# Fitting a helical minibinder to GrpE

How does a small helical protein cover exposed nonpolar side chains while accommodating the charged and polar groups around them? That is the problem posed by this site on GrpE from Hyphomicrobiales, where strands and loops bearing methionine, phenylalanine, valine and leucine lie beside a charge-rich helical surface. Every structure and binding outcome here comes from computation, and none has been measured.

Target sequence: MANDMEHDGQRAETAPETDVKPEARAEDNAVALASLITERDELKDRVLRTLAEMENLRRRTEREVADARTYAVTNFARDMLNAADNIRRALESVPAEAASTAEGPLKALIDGIELTERDLAKTLERHGVKLIEPQGQRFDPNRHQAMFEVPNAEVPNGTVVQVMQSGYVIGDRVLRPALVGVAKGGPKAAANPADAA

Starting binder sequence: SNHNVSPEERARFERDLAGLIAELKGDLSDDPSEEELQAILDKVQAFVKGLNEYLAEEALGKILKELMYALNPDNRQVLIRLWRERFGVQ

The two are predicted to dock like this:
Amino acid sequence: MANDMEHDGQRAETAPETDVKPEARAEDNAVALASLITERDELKDRVLRTLAEMENLRRRTEREVADARTYAVTNFARDMLNAADNIRRALESVPAEAASTAEGPLKALIDGIELTERDLAKTLERHGVKLIEPQGQRFDPNRHQAMFEVPNAEVPNGTVVQVMQSGYVIGDRVLRPALVGVAKGGPKAAANPADAA
Amino acid sequence: SNHNVSPEERARFERDLAGLIAELKGDLSDDPSEEELQAILDKVQAFVKGLNEYLAEEALGKILKELMYALNPDNRQVLIRLWRERFGVQ
């Protein structure tokens, strides 16, 4: 309480005047109000920036968790592709004519291997791992690796005409590109200026 | 010609290709070095250099498949990289 009376007394801050003009007090209050409004606005801006940063962190964290779940099996799936390749090799080891006319135990074996291949593909798909089907498609450098050019007059240049090894994706990522032979010596592909001819 | 070879040339090609593939498989160690793989690719390149375009493509495709099957999975990526450097489109 006495602080008003003692505040007024000091030489360093002034020997106080017992009367403060009403206009001077009003100006002091206006300056204080302006300062408080400035501080409030600064704190509000800081709160809004912090909330925005928290929301950005939350969204990024949610994306990172979803990605971790999608890609958790990437290395295991890459290793399992060797099994998929070997199953396909086993089926390809039977000449097409012999496979089409197979009967009895040979047919049962071929059918069992085909079932195994199909079931493995379904299992991979349940984990987000899907086969790339490049045969007959235009070469895509994001999903395919061109191993050589194949002379072929019947299809546009850049068409995938051989598949040496199957490619796979996991979610939106390429797990393994397809190894392909691409056509040359045929008609030019339909022009797309963005593709740079 | 229709880019086919005579029956005699075809038979010779098939024998020579089978012989090369057998030689290359015999050259592969269980864990080949990059230098060993380059030496194998030198032999492949020499073999296809004397072939017409169609036989060369057939040889490259068959040899690549056989080498991929013969290699342990861990070494296949090295082979693919070296192959593309030597025979690739780009």
């Amino acid at each position: 309480m006495a602080n008003d009376m003692e505040h007024d007394g000091q030489r360093a801050e002034t020997a106080p005047e017992t009367d403060v003009k009403p206009e001077a007090r009003a100006e002091d209050n206006a300056v204080a109000l302006a300062s408080l409004i400035t501080e409030r606005d600064e704190l509000k801006d800081r709160v809004l920036r912090t909330l925005a940063e928290m929301e950005n962190l939350r969204r990024r964290t949610e994306r990172e968790v979803a990605d971790a779940r999608t890609y958790a099996v990437t290395n295991f799936a890459r290793d399992m592709l060797n099994a998929a390749d070997n199953i396909r090799r086993a089926l390809e080891s039977v000449p097409a004519e012999a496979a089409s006319t197979a009967e009895g135990p040979l047919k049962a074996l071929i059918d069992g291997i085909e079932l195994t291949e199909r079931d493995l593909a379904k299992t991979l798909e349940r984990h987000g791992v899907k086969l790339i089907e490049p045969q007959g498609q235009r070469f895509d450098p994001n999903r395919h690796q061109a191993m050589f050019e194949v002379p072929n007059a019947e299809v546009p240049n850049g068409t995938v005409v051989q598949v040496m090894q199957s490619g796979y994706v996991i979610g939106d990522r390429v797990l393994r590109p397809a190894l392909v032979g691409v056509a040359k010596g045929g008609p030019k592909a339909a022009a797309n200026p963005a593709d740079a001819a | 010609s229709n880019h086919n070879v005579s029956p005699e040339e075809r038979a010779r090609f098939e024998r020579d290709l089978a012989g090369l593939i057998a030689e290359l498989k015999g050259d592969l160690s269980d864990d080949p070095s990059e230098e060993e793989l380059q030496a194998i690719l030198d032999k492949v390149q020499a073999f296809v250099k004397g072939l017409n375009e169609y036989l060369a493509e057939e040889a490259l495709g068959k040899i690549l498949k056989e080498l991929m099957y013969a290699l342990n999975p861990d070494n296949r990526q090295v082979l693919i990289r070296l192959w593309r450097e030597r025979f690739g489109v780009q």

The 90-residue binder meets GrpE through helix 3, helix 4 and its C-terminal loop. Each trial edits the working design, meaning the best variant so far, and is compared with it.

## Helix 4 and the target's Met147 loop

Trial 1 makes F87Y in helix 4, where the binder's Phe87 only grazes target Met147 and Phe148. Applied to this binder, F87Y is predicted to benefit binding, and it joins the working design. Tyr87 also brushes target Glu149, while binder Val89 loses contact with Phe148. A hydroxyl may suit this partly polar edge, though such light contacts do not establish the cause.

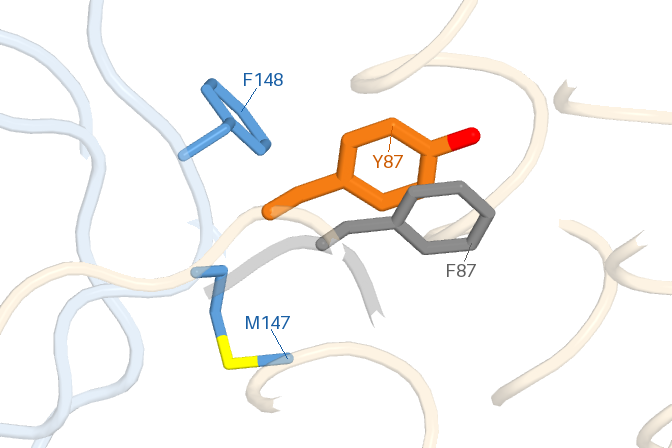
F87Y beside target Met147 and Phe148, with the old side chain gray, the new one orange and target residues blue. Throughout, dashed lines are the polar contacts of just the one model drawn; a bond that most other predictions lack is treated as absent in the text.

Trial 2 tests W83F. The binder's Trp83, in helix 4, rests against target Met147 and hydrogen-bonds to its backbone. The edit lowers predicted affinity and is dropped. Phe83 touches both Met147 and Phe148, but the hydrogen bond disappears, as does some packing by binder Glu57 and Val89. Tryptophan probably matters because it combines a broad ring with a hydrogen-bond donor.

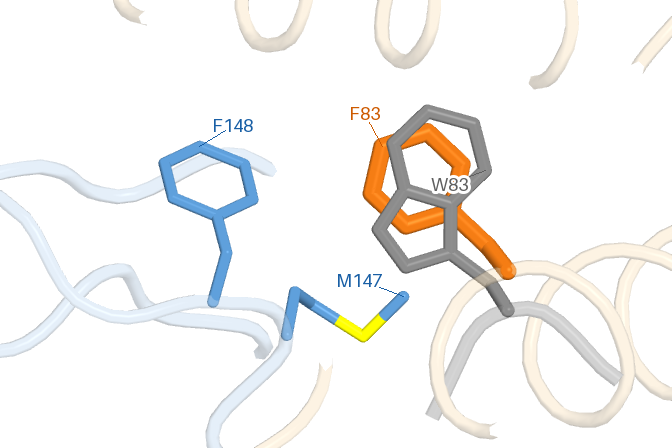
W83F with target Met147 and Phe148.

## The surface around Pro151, Met164 and Leu179

Trial 3, E53D, shortens the binder's Glu53, which lies against target Pro151 from helix 3. In the presence of E53D, modelled binding appears diminished, so Glu53 stays. Asp53 makes no consistent target contact, and binder Glu57 loses Phe148, although binder Tyr69 gains a hydrogen bond to target Glu92. Since the charge is unchanged, lost reach is the likely cost.

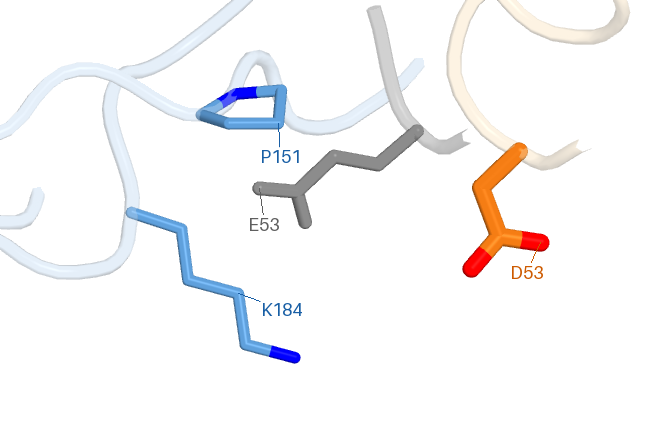
E53D with target Pro151 and Lys184.

Trial 4 makes L64D in helix 3, where binder Leu64 nestles against target Met147 and Met164. The variant shows greatly reduced predicted binding and is discarded. It cannot be placed reliably on the target, so its contacts are unknown. A carboxylate against these methionines would presumably shed its water without finding a compensating partner.

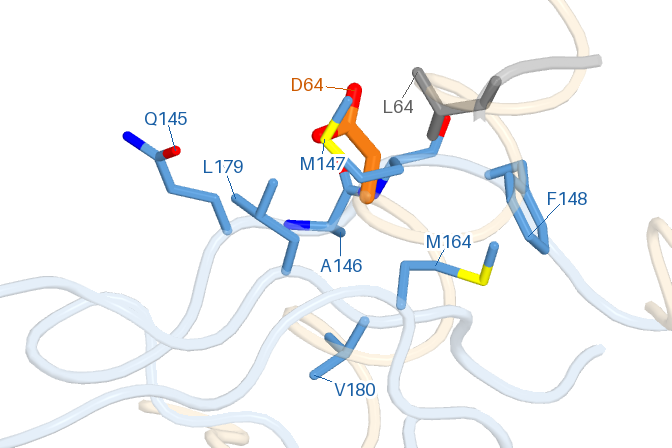
L64D laid onto the earlier design's pose, with target residues including Met147, Met164 and Leu179.

Trial 5 pairs E57D with I80M. Binder Glu57, in helix 3, lies across target Phe148, Val150 and Pro151, while binder Ile80, in helix 4, meets Met147 and Leu179. Together the edits are predicted to be detrimental to binding, and neither is kept. No dependable bound arrangement emerges, and either edit, or both, could be responsible.

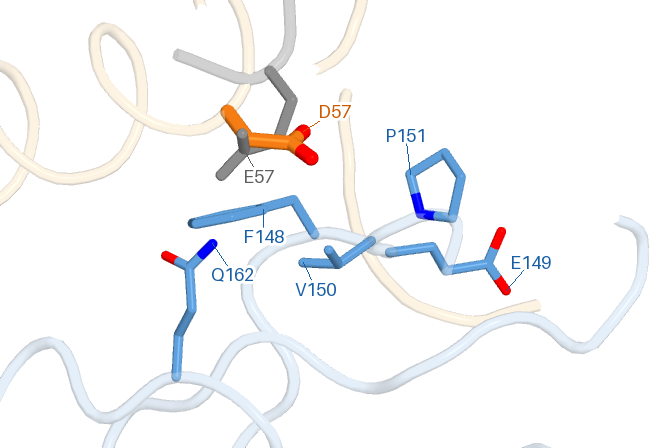
E57D with target Phe148, Val150, Pro151 and Gln162.

Trial 6 changes only binder Ile80, the partner of Met147 and Leu179, with I80T. This lowers computed affinity, so isoleucine remains. Thr80 keeps Met147 but loses Leu179, which binder Met68 now contacts. Binder Arg76 gains a salt bridge to target Asp85 but also approaches the like-charged target Arg176. The smaller, more polar threonine probably covers the nonpolar patch less well.

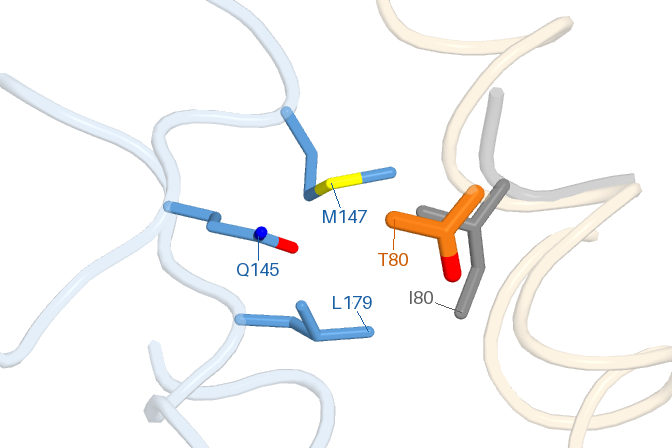
I80T with target Gln145, Met147 and Leu179.

## The polar helical flank

Trial 7, Y69Q, replaces a helix 3 tyrosine that leans on target Arg89. With this edit, predicted binding appears weaker, and Tyr69 is retained. Gln69 still lies against Arg89, so the contacts alone do not explain the result. An aromatic ring may offer arginine a better surface than a flexible amide side chain does.

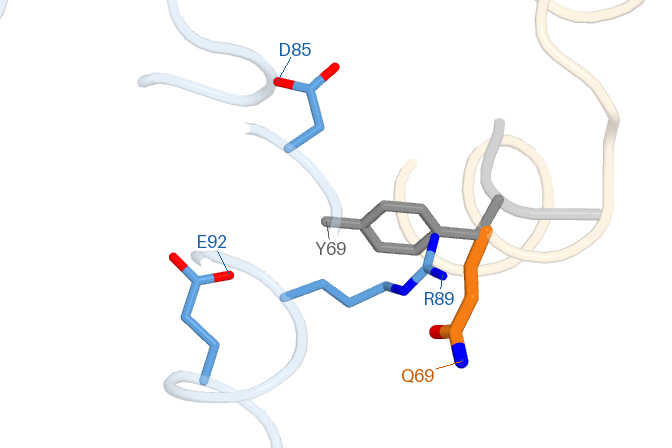
Y69Q with target Asp85, Arg89 and Glu92.

Trial 8 makes R76K in helix 4, where the working design's Arg76 only skims target Asn82. The variant shows essentially unchanged predicted binding and is not adopted. Lys76 hydrogen-bonds to Asn82 and binder Met68 settles against Leu179, but binder Arg84 loses its hydrogen bond to the backbone of target Ala146. These changes may roughly cancel.

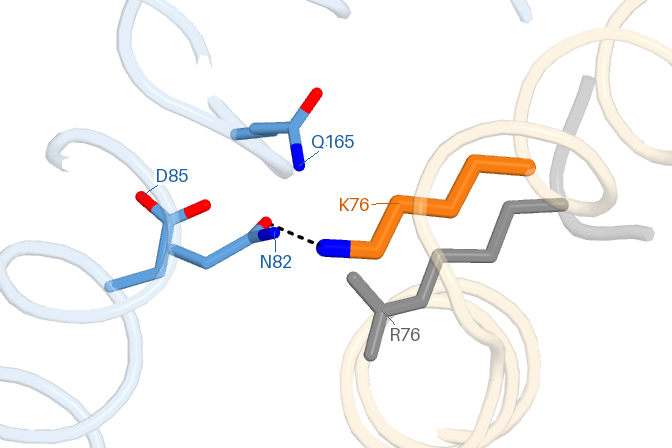
R76K with target Asn82, Asp85 and Gln165.

Trial 9 combines R76D, at that same light contact with Asn82, and V89E in the binder's terminal loop, where Val89 touches target Ala146, Glu149 and Val182. The pair is predicted to harm binding and is set aside. The variant's placement is uncertain. Repulsion from target Asp85 or Glu149 is plausible, but the effects of the added acids cannot be separated.

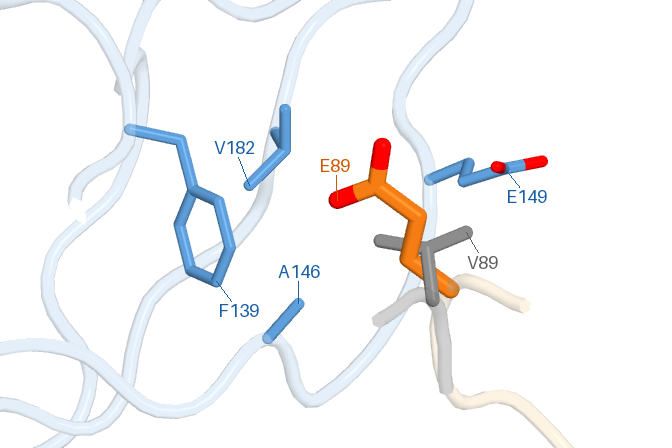
V89E with target Phe139, Ala146, Glu149 and Val182.

## Side chains facing Met147 and Leu179

Trial 10, W83I, returns to the binder tryptophan that covers Met147 and bonds to its backbone. The edit sharply lowers predicted affinity, so Trp83 stays. No reliable pose is available to inspect. Isoleucine lacks both the donor and the aromatic ring, and its larger penalty compared with phenylalanine suggests that the ring has value of its own.

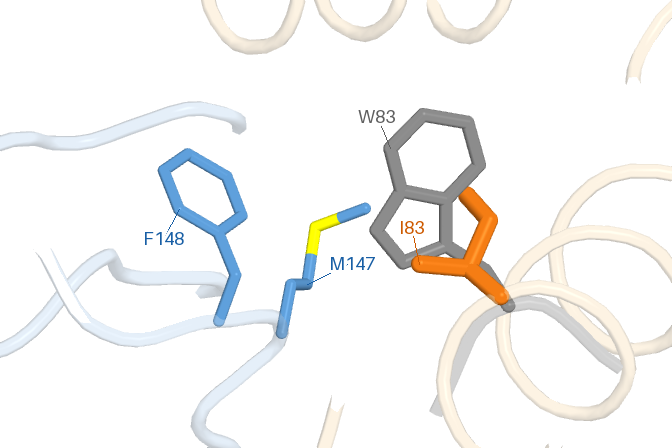
W83I with target Met147 and Phe148.

Trial 11 makes I80L, swapping the binder isoleucine against Met147 and Leu179 for its isomer. In the presence of I80L, computed binding appears diminished, and the edit is rejected. Leu80 reaches the same partners, but binder Arg84 loses its hydrogen bond to the Ala146 backbone. Alongside I80T, this suggests that the position is sensitive to shape as well as polarity.

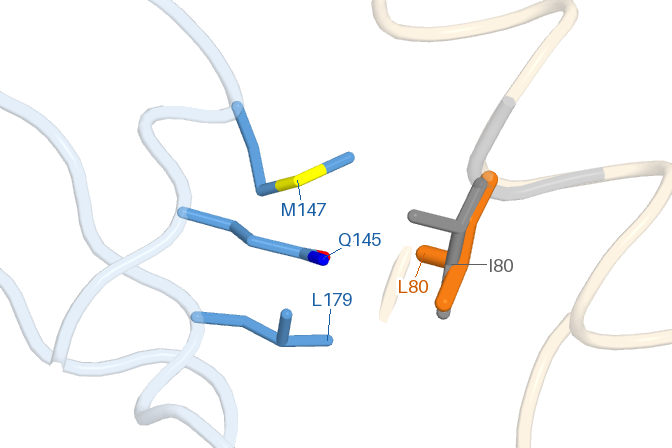
I80L with target Gln145, Met147 and Leu179.

Trial 12 tests M68I in helix 3, where binder Met68 makes only glancing contact with target Gln165 and Leu179. The variant shows about the same predicted binding, and the working design keeps methionine. Ile68 sits more firmly against Leu179, while binder Arg76 comes near target Arg176. Better packing may be offset by repulsion, or this position may simply tolerate either nonpolar residue.

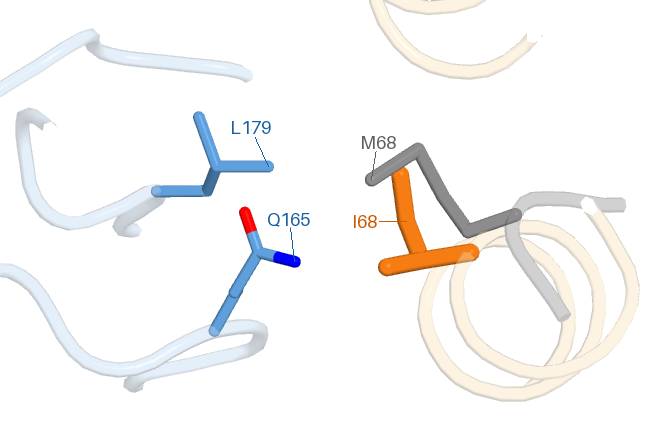
M68I with target Gln165 and Leu179.

## The interface edges and the Ala146 to Pro151 stretch

Trial 13 joins R76Q with V89P. Binder Arg76 lightly touches Asn82, and binder Val89 contacts Ala146, Glu149 and Val182. Applied together, the edits are predicted to benefit binding, and both enter the working design. Gln76 grazes target Gln165, and Pro89 keeps Ala146 and Glu149. Binder Met68 gains packing against Leu179, while binder Arg84 loses it against target Gln145. Proline may steady the loop, and glutamine may avoid repulsion near Arg176, but neither edit can be credited alone.

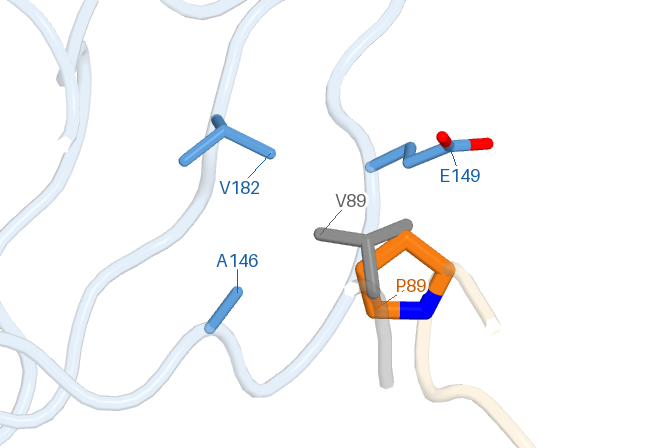
V89P with target Ala146, Glu149 and Val182.

Trial 14 puts E57W and L60W into helix 3. Binder Glu57 contacts Phe148, Val150 and Pro151 and now hydrogen-bonds to target Gln162, while binder Leu60 rests on Phe148. The pair leaves predicted affinity about unchanged and is not carried forward. The tryptophans keep the same partners, with a backbone hydrogen bond linking Trp57 and Gln162, and binder Gln76 gains a bond to Gln165. However, binder Trp83 loses its bond to Met147, and binder Arg84 and Pro89 lose some packing. The extra bulk may merely trade some contacts for others.

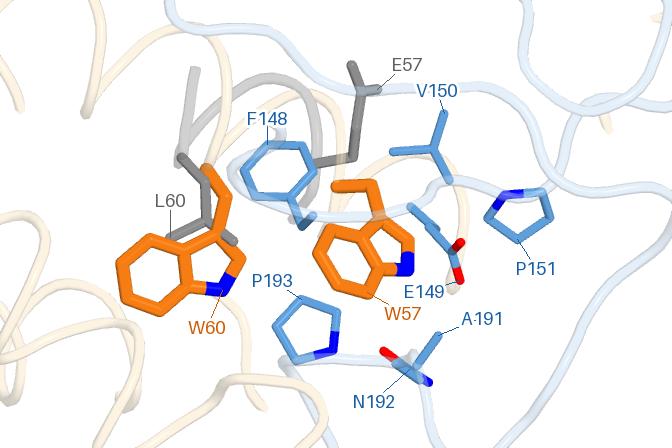
E57W and L60W with target residues including Phe148, Val150 and Pro151.

Trial 15 combines E53K, at the binder glutamate against Pro151, with Y87P, at the tyrosine that brushes Met147, Phe148 and Glu149. With both present, modelled binding appears greatly diminished, and neither is kept. The variant has no well-defined position on the target. Proline could disrupt helix 4, although the charge reversal may also contribute.

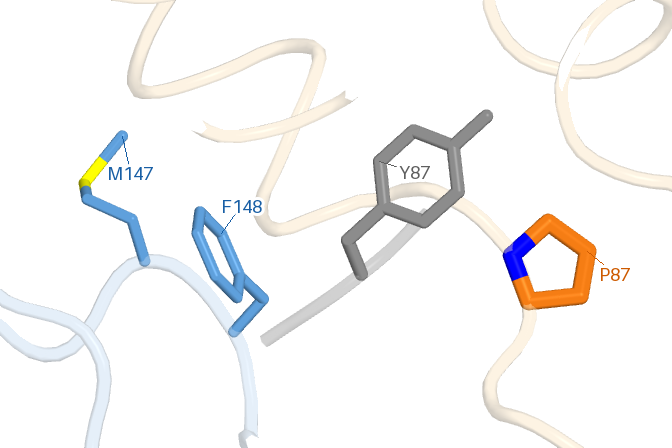
Y87P laid onto the earlier design's pose, with target Met147 and Phe148.

Trial 16, E57A, trims the binder glutamate that spans Phe148, Val150 and Pro151 and bonds to Gln162. The variant shows greatly improved predicted binding and becomes the working design. Ala57 retains only the contact with Val150, so added contacts do not explain the gain. Removing a charge from a largely nonpolar surface may help. Tryptophan also removes that charge without a net gain, so small size may matter too, though the accompanying L60W clouds the comparison.

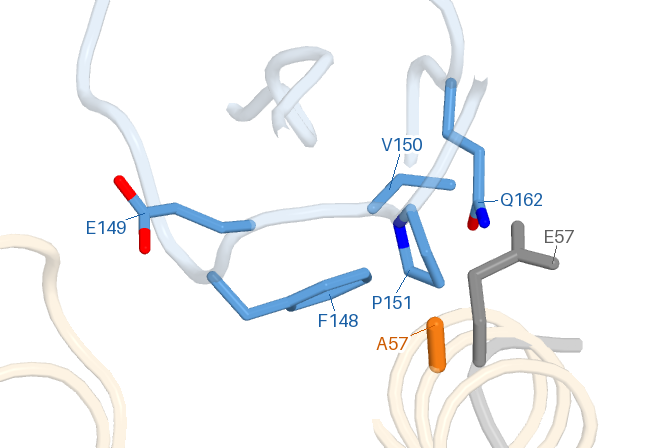
E57A with target Phe148, Val150, Pro151 and Gln162.

## The whole interface

The best design overall carries E57A, R76Q, F87Y and V89P. Its predicted binding is far better than that of the starting binder, and its interface is modelled with confidence.

Final binder sequence: SNHNVSPEERARFERDLAGLIAELKGDLSDDPSEEELQAILDKVQAFVKGLNEYLAAEALGKILKELMYALNPDNQQVLIRLWRERYGPQ

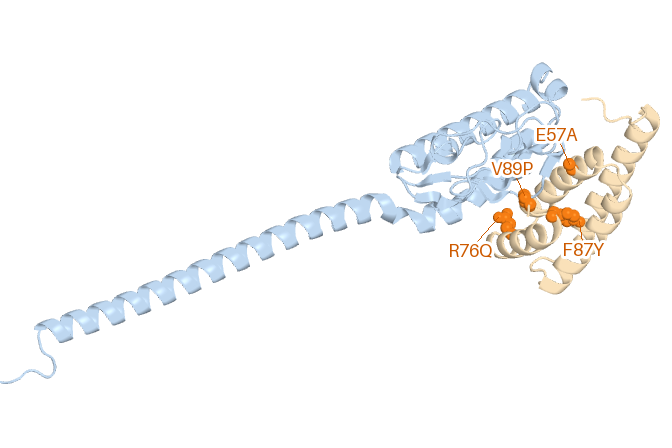
The final complex, with the target pale blue, the binder pale orange and side chains that differ from the start as orange spheres.

The predictions favor closely fitted nonpolar side chains around target Met147: binder Leu64, which also reaches Met164, Ile80, which also reaches Leu179, and Trp83, which adds a hydrogen bond to the target backbone. Around them, they prefer glutamate's reach at binder position 53, a small, uncharged alanine at 57, tyrosines at 69 and 87, and Gln76 together with Pro89. Binder Lys65 forms a salt bridge with target Glu92, and binder Arg84 bonds to the Ala146 backbone, though neither position is tested. Positions 68 and 76 tolerate the conservative swaps tried.

The predictions disfavor an acid at binder position 64, smaller residues at 83 and even subtle reshaping at 80. They also disfavor paired acids at 76 and 89, and lysine at 53 combined with proline at 87, while extra bulk at 57 and 60 brings no expected advantage.